Biochemist: The target is a DUF2147 domain-containing protein from Gammaproteobacteria, possibly just one domain of it: MRIIIVSTLLLSLTALAENSKDPSGLWNTFGNDGTLKSSVNVSVDNNQLFGIVNNLYNTTENNPVCLKCEGSLKGKPVLGMQVINGLRLKDDVWQKGTLLDPESGNTYKGKVWVDGDILYVRGYIGFVYQTQIWQRATTMP

The starting binder is a nanobody: QVQLQESGGGLVQPGGSLRLSCAASGTIFSRNVMGWYRQAPGKERELVASIFAGDVTKYAESVEGRFTISRDNVKNTLYLQMNSLKPEDTAMYYCRDANTQSWGQGTQVTVSS

Co-folded model of the target and the binder:
């Protein structure tokens, strides 16, 4: 008789712990009306956080573009667009970089932090801010 | 395939309370973003409340402080506790799974003026 592997229980705990602080992975974003809007692939490279639009949902256009973006991004496809740009980790908060909202074309100073399956994405204009809730995508819709 | 079934609507006096339920099947309910919506006659459907993983919640301004969204992950059931009901809350109420984009059939709430 072998007491092998309480690992199934540990595997459950390990899965929770694995996701609790790591921002990397695929995240679903939601509009103010609660509609699934997009997925964003979030990655860390050289202690900088990046986010790239992975998929767009609930759109009738084949290839939506950022009509309101400024400069070289104006008219560029939203799919594949970088929306989290170079945030650095300090005290469990990714900061000192920018967020792009392709719908408005606005760029914000950003703060981003993880709580398990929730990513808080906060954009600033001056001292005024708005916080979005993104949820970790564990299955494809 | 996700199937959603609302219940608990009815006729209530202003200031009264109702609890809506939404039974869900066929999905990973506990990790999905679930929501309650309402549609009054002649108006567009609007988001009332959302619940995210870890039971993080968000409410429409018009119902904050009066309505509470919650869920029972064992029973796969979403709830909306509605207190201090007003005639303006009269609507068809819908349950939605935002991840699968599935809708329930709706349950009528009528607050008599």
């Amino acid at each position: 008789m072998r007491i092998i592997i309480v690992s199934t229980l540990l595997l459950s705990l390990t899965a929770l712990a694995e996701n609790s602080k790591d921002p990397s992975g695929l995240w679903n974003t939601f509009g103010n009306d609660g509609t699934l809007k997009s997925s964003v692939n979030v990655s860390v490279d050289n202690n900088q956080l990046f986010g790239i639009v992975n998929n767009l949902y609930n759109t009738t256009e084949n290839n939506p573009v950022c009509l309101k973006c400024e400069g070289s991004l104006k008219g560029k496809p939203v799919l594949g667009m970088q929306v989290i740009n170079g945030l650095r980790l300090k005290d469990d908060v990714w900061q000192k970089g920018t967020l792009l909202d392709p719908e408005s074309g606005n760029t914000y100073k950003g703060k981003v932090w993880v709580d398990g399956d929730i990513l808080y994405v906060r954009g600033y204009i001056g001292f005024v801010y708005q916080t979005q809730i993104w949820q970790r995508a564990t299955t494809m819709p | 395939q996700v199937q959603l079934q609302e219940s608990g609507g009815g006729l209530v006096q202003p200031g009264g309370s109702l609890r809506l339920s939404c039974a869900a099947s066929g999905t990973i309910f506990s990790r999905n973003v679930m929501g309650w919506y309402r549609q009054a006659p002649g108006k567009e459907r609007e988001l009332v409340a959302s619940i995210f993983a870890g039971d993080v919640t968000k409410y429409a301004e018009s119902v904050e402080g009066r309505f509470t969204i919650s869920r029972d992950n064992v029973k796969n059931t979403l709830y909306l506790q509605m207190n201090s009901l007003k005639p303006e809350d009269t609507a068809m109420y819908y349950c939605r799974d935002a991840n699968t984009q599935s809708w329930g059939q709706g349950t009528q709430v009528t607050v008599s003026s």

With each chain numbered sequentially, rather than by an antibody scheme, where is the site?

Structural biologist: It includes the target's strand residues Phe30, Ile133 and Gln135, and its loop residues Asp33, Thr35 and Thr138. All three of the nanobody's CDR loops reach the target, and its framework residues Tyr37 and Leu47 meet Asp33. Every structure and binding outcome here is computed, not measured.

Biochemist: Binder Val33, in CDR1, packs against the target's Phe30 and Gln135. Rank Val33Gln against the incumbent, our best design so far: which binds more strongly?

Structural biologist: The incumbent is predicted to bind far more strongly. The mutant has no reliable pose. A longer, polar side chain probably suits the spot beside the Phe30 ring less well than compact, nonpolar valine.

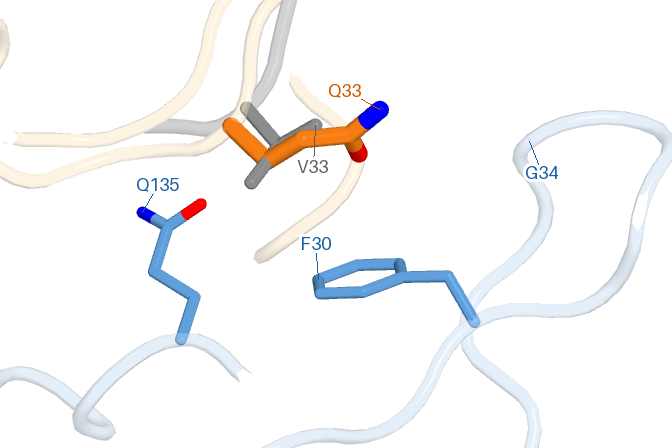
Val33Gln near target Phe30, Gly34 and Gln135, with the old side chain gray, the new one orange and target residues blue. Only one of the repeated predictions is pictured each time, with dashes for its possible hydrogen bonds; the text counts only contacts that most of the models share.

Biochemist: Binder Ala98, in CDR3, also rests against target Phe30. Would you expect Ala98Leu to help?

Structural biologist: No, it should hinder engagement. Leucine touches Phe30 and the target's Gly34, but the pose shifts. Binder Ala53 loses its packing on target Gln135, and binder Arg96 its hydrogen bond to target Thr35. The extra bulk seems to push the nanobody out of position.

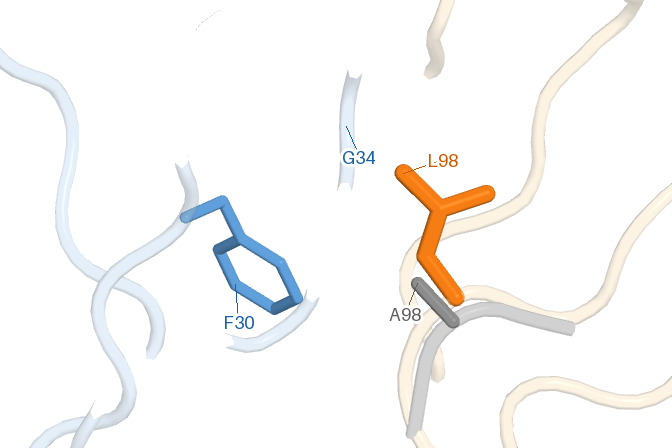
Ala98Leu with target Phe30 and Gly34.

Biochemist: Binder Ala53, in CDR2, packs against target Gln135 and hydrogen-bonds to it through its backbone. Does Ala53Pro improve binding?

Structural biologist: No, predicted binding is much worse, and the complex can't be modelled with confidence. Proline lacks a backbone NH and constrains the loop, either of which could disrupt that hydrogen bond.

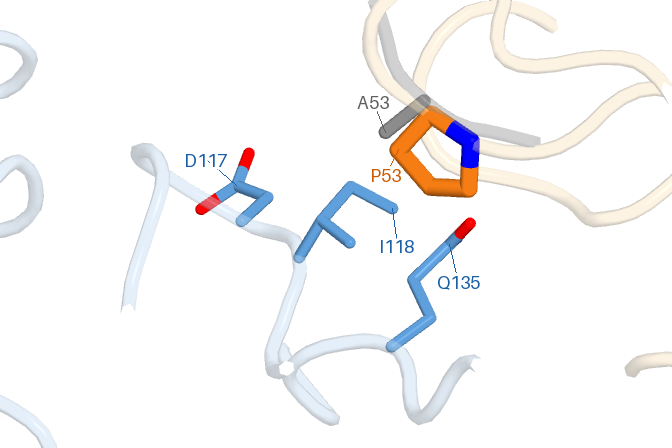
Ala53Pro, laid onto the incumbent's pose, with target Asp117, Ile118 and Gln135.

Biochemist: Binder Asn99, in CDR3, only grazes the target's Asn28 and Leu36. Tell me plainly whether Asn99Leu helps or harms.

Structural biologist: It harms predicted binding badly. No trustworthy pose emerges, and asparagine's faint contacts don't explain so large a loss.

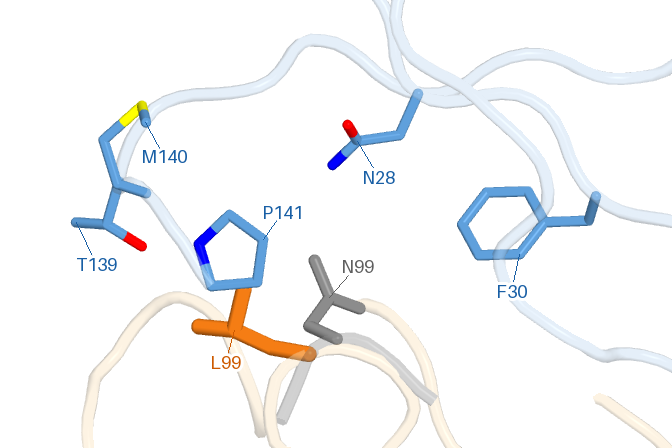
Asn99Leu, laid onto the incumbent's pose, with target Asn28, Phe30, Thr139, Met140 and Pro141.

Biochemist: Back to binder Val33, against target Phe30 and Gln135. Which binds more strongly, Val33Leu or the incumbent?

Structural biologist: The incumbent, by a wide predicted margin. The mutant's placement is uncertain. Leucine is nonpolar like valine, so size and shape probably matter here: it is longer and branches farther from the backbone.

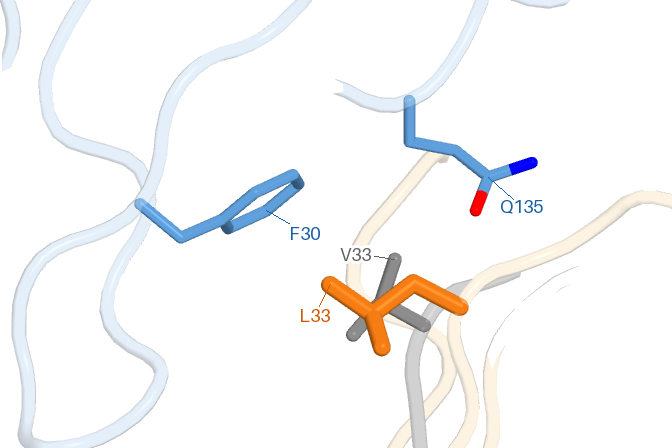
Val33Leu with target Phe30 and Gln135.

Biochemist: Would you expect Ala53His to help, where the binder's alanine has its packing and backbone hydrogen bond with target Gln135?

Structural biologist: No, it should greatly hinder engagement. The prediction gives no dependable arrangement. Histidine keeps the backbone NH, but its ring may be too large to let the loop approach Gln135.

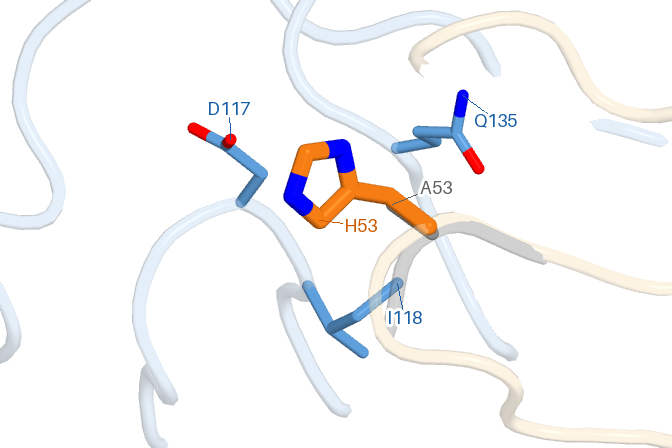
Ala53His with target Asp117, Ile118 and Gln135.

Biochemist: Binder Arg96, in CDR3, hydrogen-bonds to target Thr35. Does Arg96Gln make it bind better?

Structural biologist: No, computed binding falls sharply, leaving no convincing pose. Glutamine can form hydrogen bonds but is shorter and uncharged. Arginine's reach or charge may matter, or it may support the nanobody's own loop.

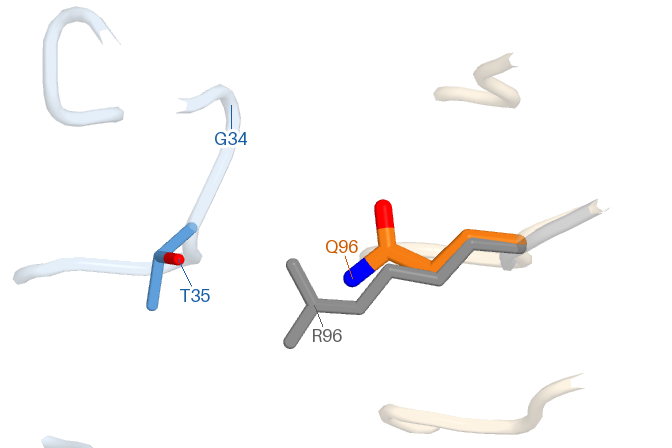
Arg96Gln, laid onto the incumbent's pose, with target Gly34 and Thr35.

Biochemist: Binder Arg31, in CDR1, packs against target Thr138, and its backbone hydrogen-bonds to target Gln135. Does Arg31Val help or harm?

Structural biologist: It is predicted to harm severely, and the mutant can't be placed reliably. Valine retains the backbone groups, so I suspect the loss of a long, positive side chain near the target's acidic Asp117. Its branching could also alter the loop.

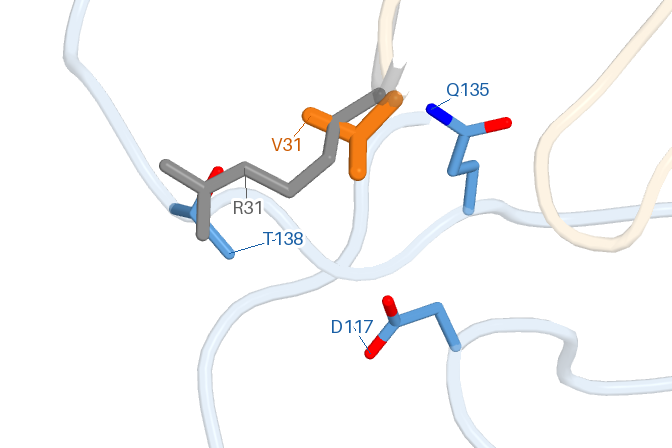
Arg31Val, laid onto the incumbent's pose, with target Asp117, Gln135 and Thr138.

Biochemist: Binder Gln101, in CDR3, hydrogen-bonds to target Asn58. How does Gln101Ser rank against the incumbent?

Structural biologist: The mutant appears stronger in the prediction and becomes the incumbent. Serine also hydrogen-bonds to Asn58. A shorter side chain may lose less freedom on binding, but the contacts alone don't explain the gain.

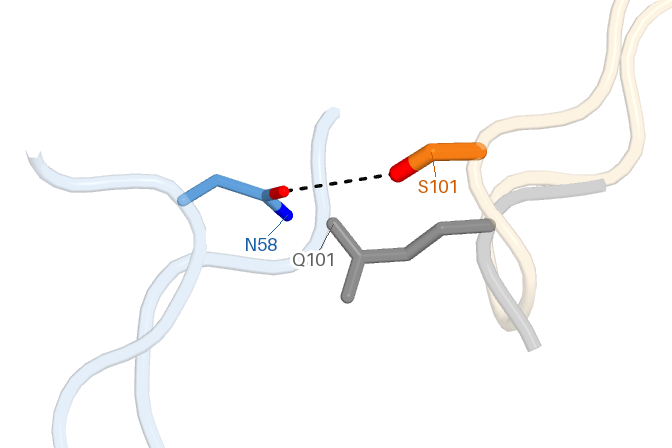
Gln101Ser with target Asn58.

Biochemist: With Ser101 in place, binder Ala53 still packs against and hydrogen-bonds to target Gln135. Would you expect Ala53Phe to help?

Structural biologist: No, it should hinder engagement a great deal. There is no credible pose to inspect. As with histidine, a ring probably doesn't fit where the backbone comes so close to the target.

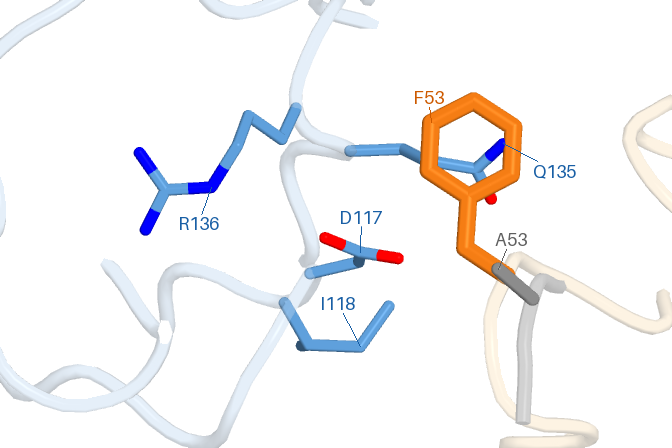
Ala53Phe, laid onto the incumbent's pose, with target Asp117, Ile118, Gln135 and Arg136.

Biochemist: Same alanine, same contacts with target Gln135. Does Ala53Ser improve binding?

Structural biologist: No, predicted binding stays about the same, so alanine remains. Serine preserves both the packing and the backbone hydrogen bond. The position seems to need a small residue with an ordinary backbone, and the hydroxyl adds no evident benefit.

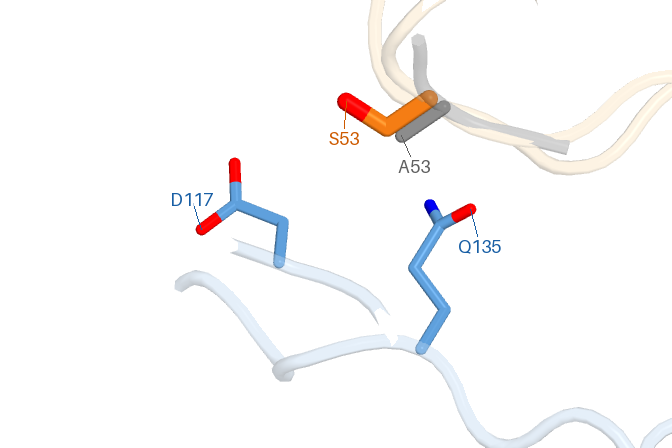
Ala53Ser with target Asp117 and Gln135.

Biochemist: Binder Ile28, in CDR1, makes no consistent contact with the target. Tell me whether Ile28Asp helps or harms.

Structural biologist: It helps, by prediction, and joins Ser101 in the incumbent. Aspartate makes no lasting contact either, so the interface offers no direct explanation. Replacing a greasy side chain with a charged one might favor a useful CDR1 conformation, but that is conjecture.

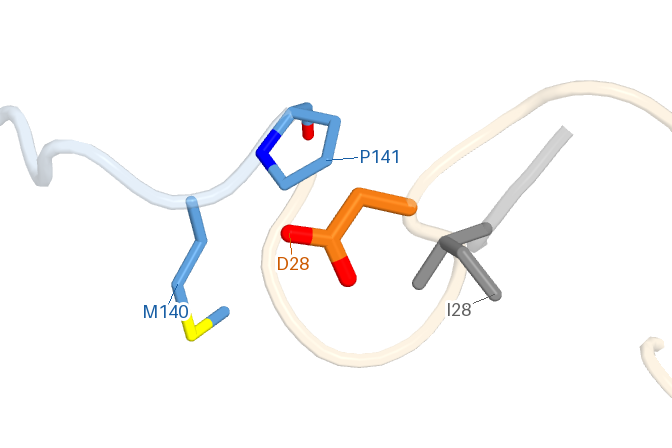
Ile28Asp with target Met140 and Pro141.

Biochemist: The binder's Asn32, also in CDR1, just brushes target Gln135. Which is stronger, Asn32Ser or the incumbent?

Structural biologist: Neither; their predicted binding looks equivalent, and asparagine stays. Serine has no persistent target contact, which suggests that the light touch on Gln135 contributes little.

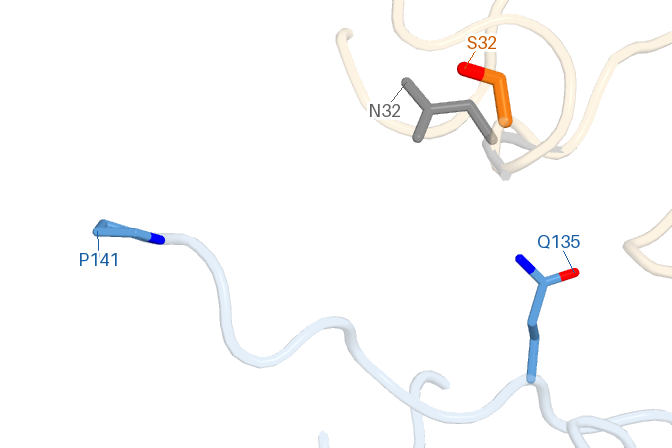
Asn32Ser with target Gln135 and Pro141.

Biochemist: Would you expect Val33Tyr to help, given that the binder's valine lies against target Phe30 and Gln135?

Structural biologist: No, it should hinder engagement markedly. Tyrosine packs against the target's Phe30 and Gly34 but gives up Gln135. Together with glutamine and leucine, it suggests a snug space that valine fills and longer side chains overrun.

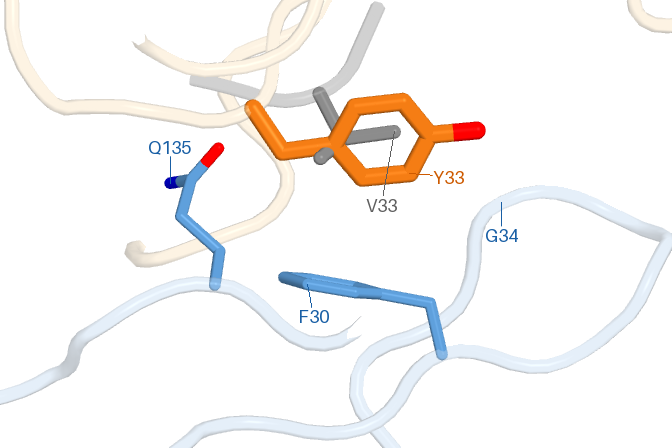
Val33Tyr with target Phe30, Gly34 and Gln135.

Biochemist: In the incumbent, binder Asn99 lightly touches the target's Asn28, Phe30 and Leu36. Does Asn99Tyr make it bind better?

Structural biologist: Yes, predicted binding goes up, and the change is kept. Tyrosine packs against Phe30 and Leu36. Next door, binder Ala98 gains packing on target Thr35 and a backbone-to-backbone hydrogen bond with Leu36. The flat ring probably seats CDR3 against this patch in a way leucine couldn't, although leucine was tried before Ser101 and Asp28 were present.

Binder Arg96 also loses its hydrogen bond to Thr35. That bond is evidently dispensable here, so its loss may not be what undermined Arg96Gln.

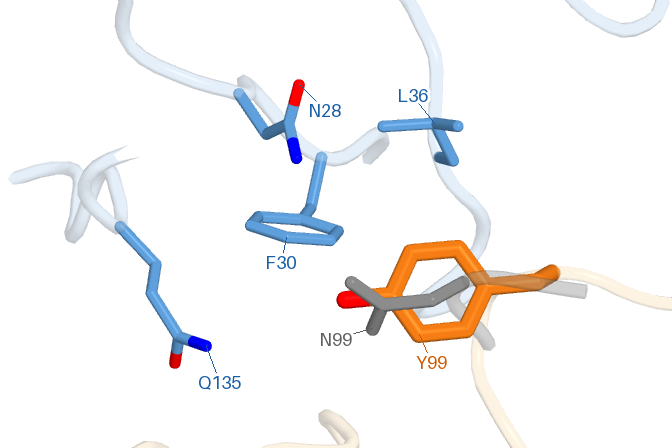
Asn99Tyr with target Asn28, Phe30, Leu36 and Gln135.

Biochemist: Which design comes out best overall?

Structural biologist: The one carrying Ile28Asp, Asn99Tyr and Gln101Ser. It has a confidently modelled interface and is predicted to bind far better than the starting nanobody.

Its sequence is: QVQLQESGGGLVQPGGSLRLSCAASGTDFSRNVMGWYRQAPGKERELVASIFAGDVTKYAESVEGRFTISRDNVKNTLYLQMNSLKPEDTAMYYCRDAYTSSWGQGTQVTVSS

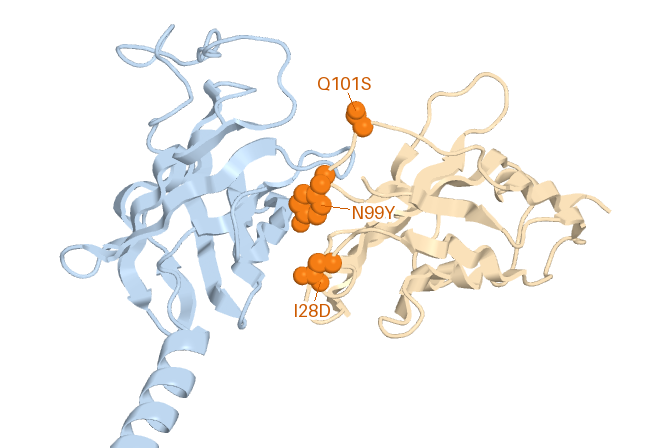
The whole final complex, with the target pale blue, the binder pale orange and the side chains that differ from the start as orange spheres.

Biochemist: So what does this target want from a binder?

Structural biologist: The predictions favor close, well-shaped packing around the target's Phe30. The binder supplies compact Val33, small Ala98 and the aromatic rings of Phe52 and Tyr99, with Phe52 also reaching target Ile133 and Tyr99 reaching target Leu36.

They also favor backbone hydrogen bonds, from binder Arg31 and Ala53 to target Gln135, and from binder Ala98 to target Leu36. Position 53 does best with something small, alanine or serine. At 31, arginine's length and charge look useful: in the final model it forms a salt bridge with target Asp117, hydrogen-bonds to the backbone of target Arg136 and packs against target Thr138. Framework Tyr37 and Leu47 hold target Asp33, though neither was varied.

Aspartate at binder position 28 and serine at 101 are favored for less clear reasons; the serine's bond to target Asn58 isn't among the final model's main contacts. Binder position 32 tolerates asparagine or serine.

The predictions argue against longer side chains at binder position 33, proline or other rings at 53, leucine at 98 or 99, valine at 31 and glutamine at 96. Added bulk pays only as an aromatic ring at 99, where the original residue barely engages the target, and it costs wherever it is tried in place of a small residue that already fits.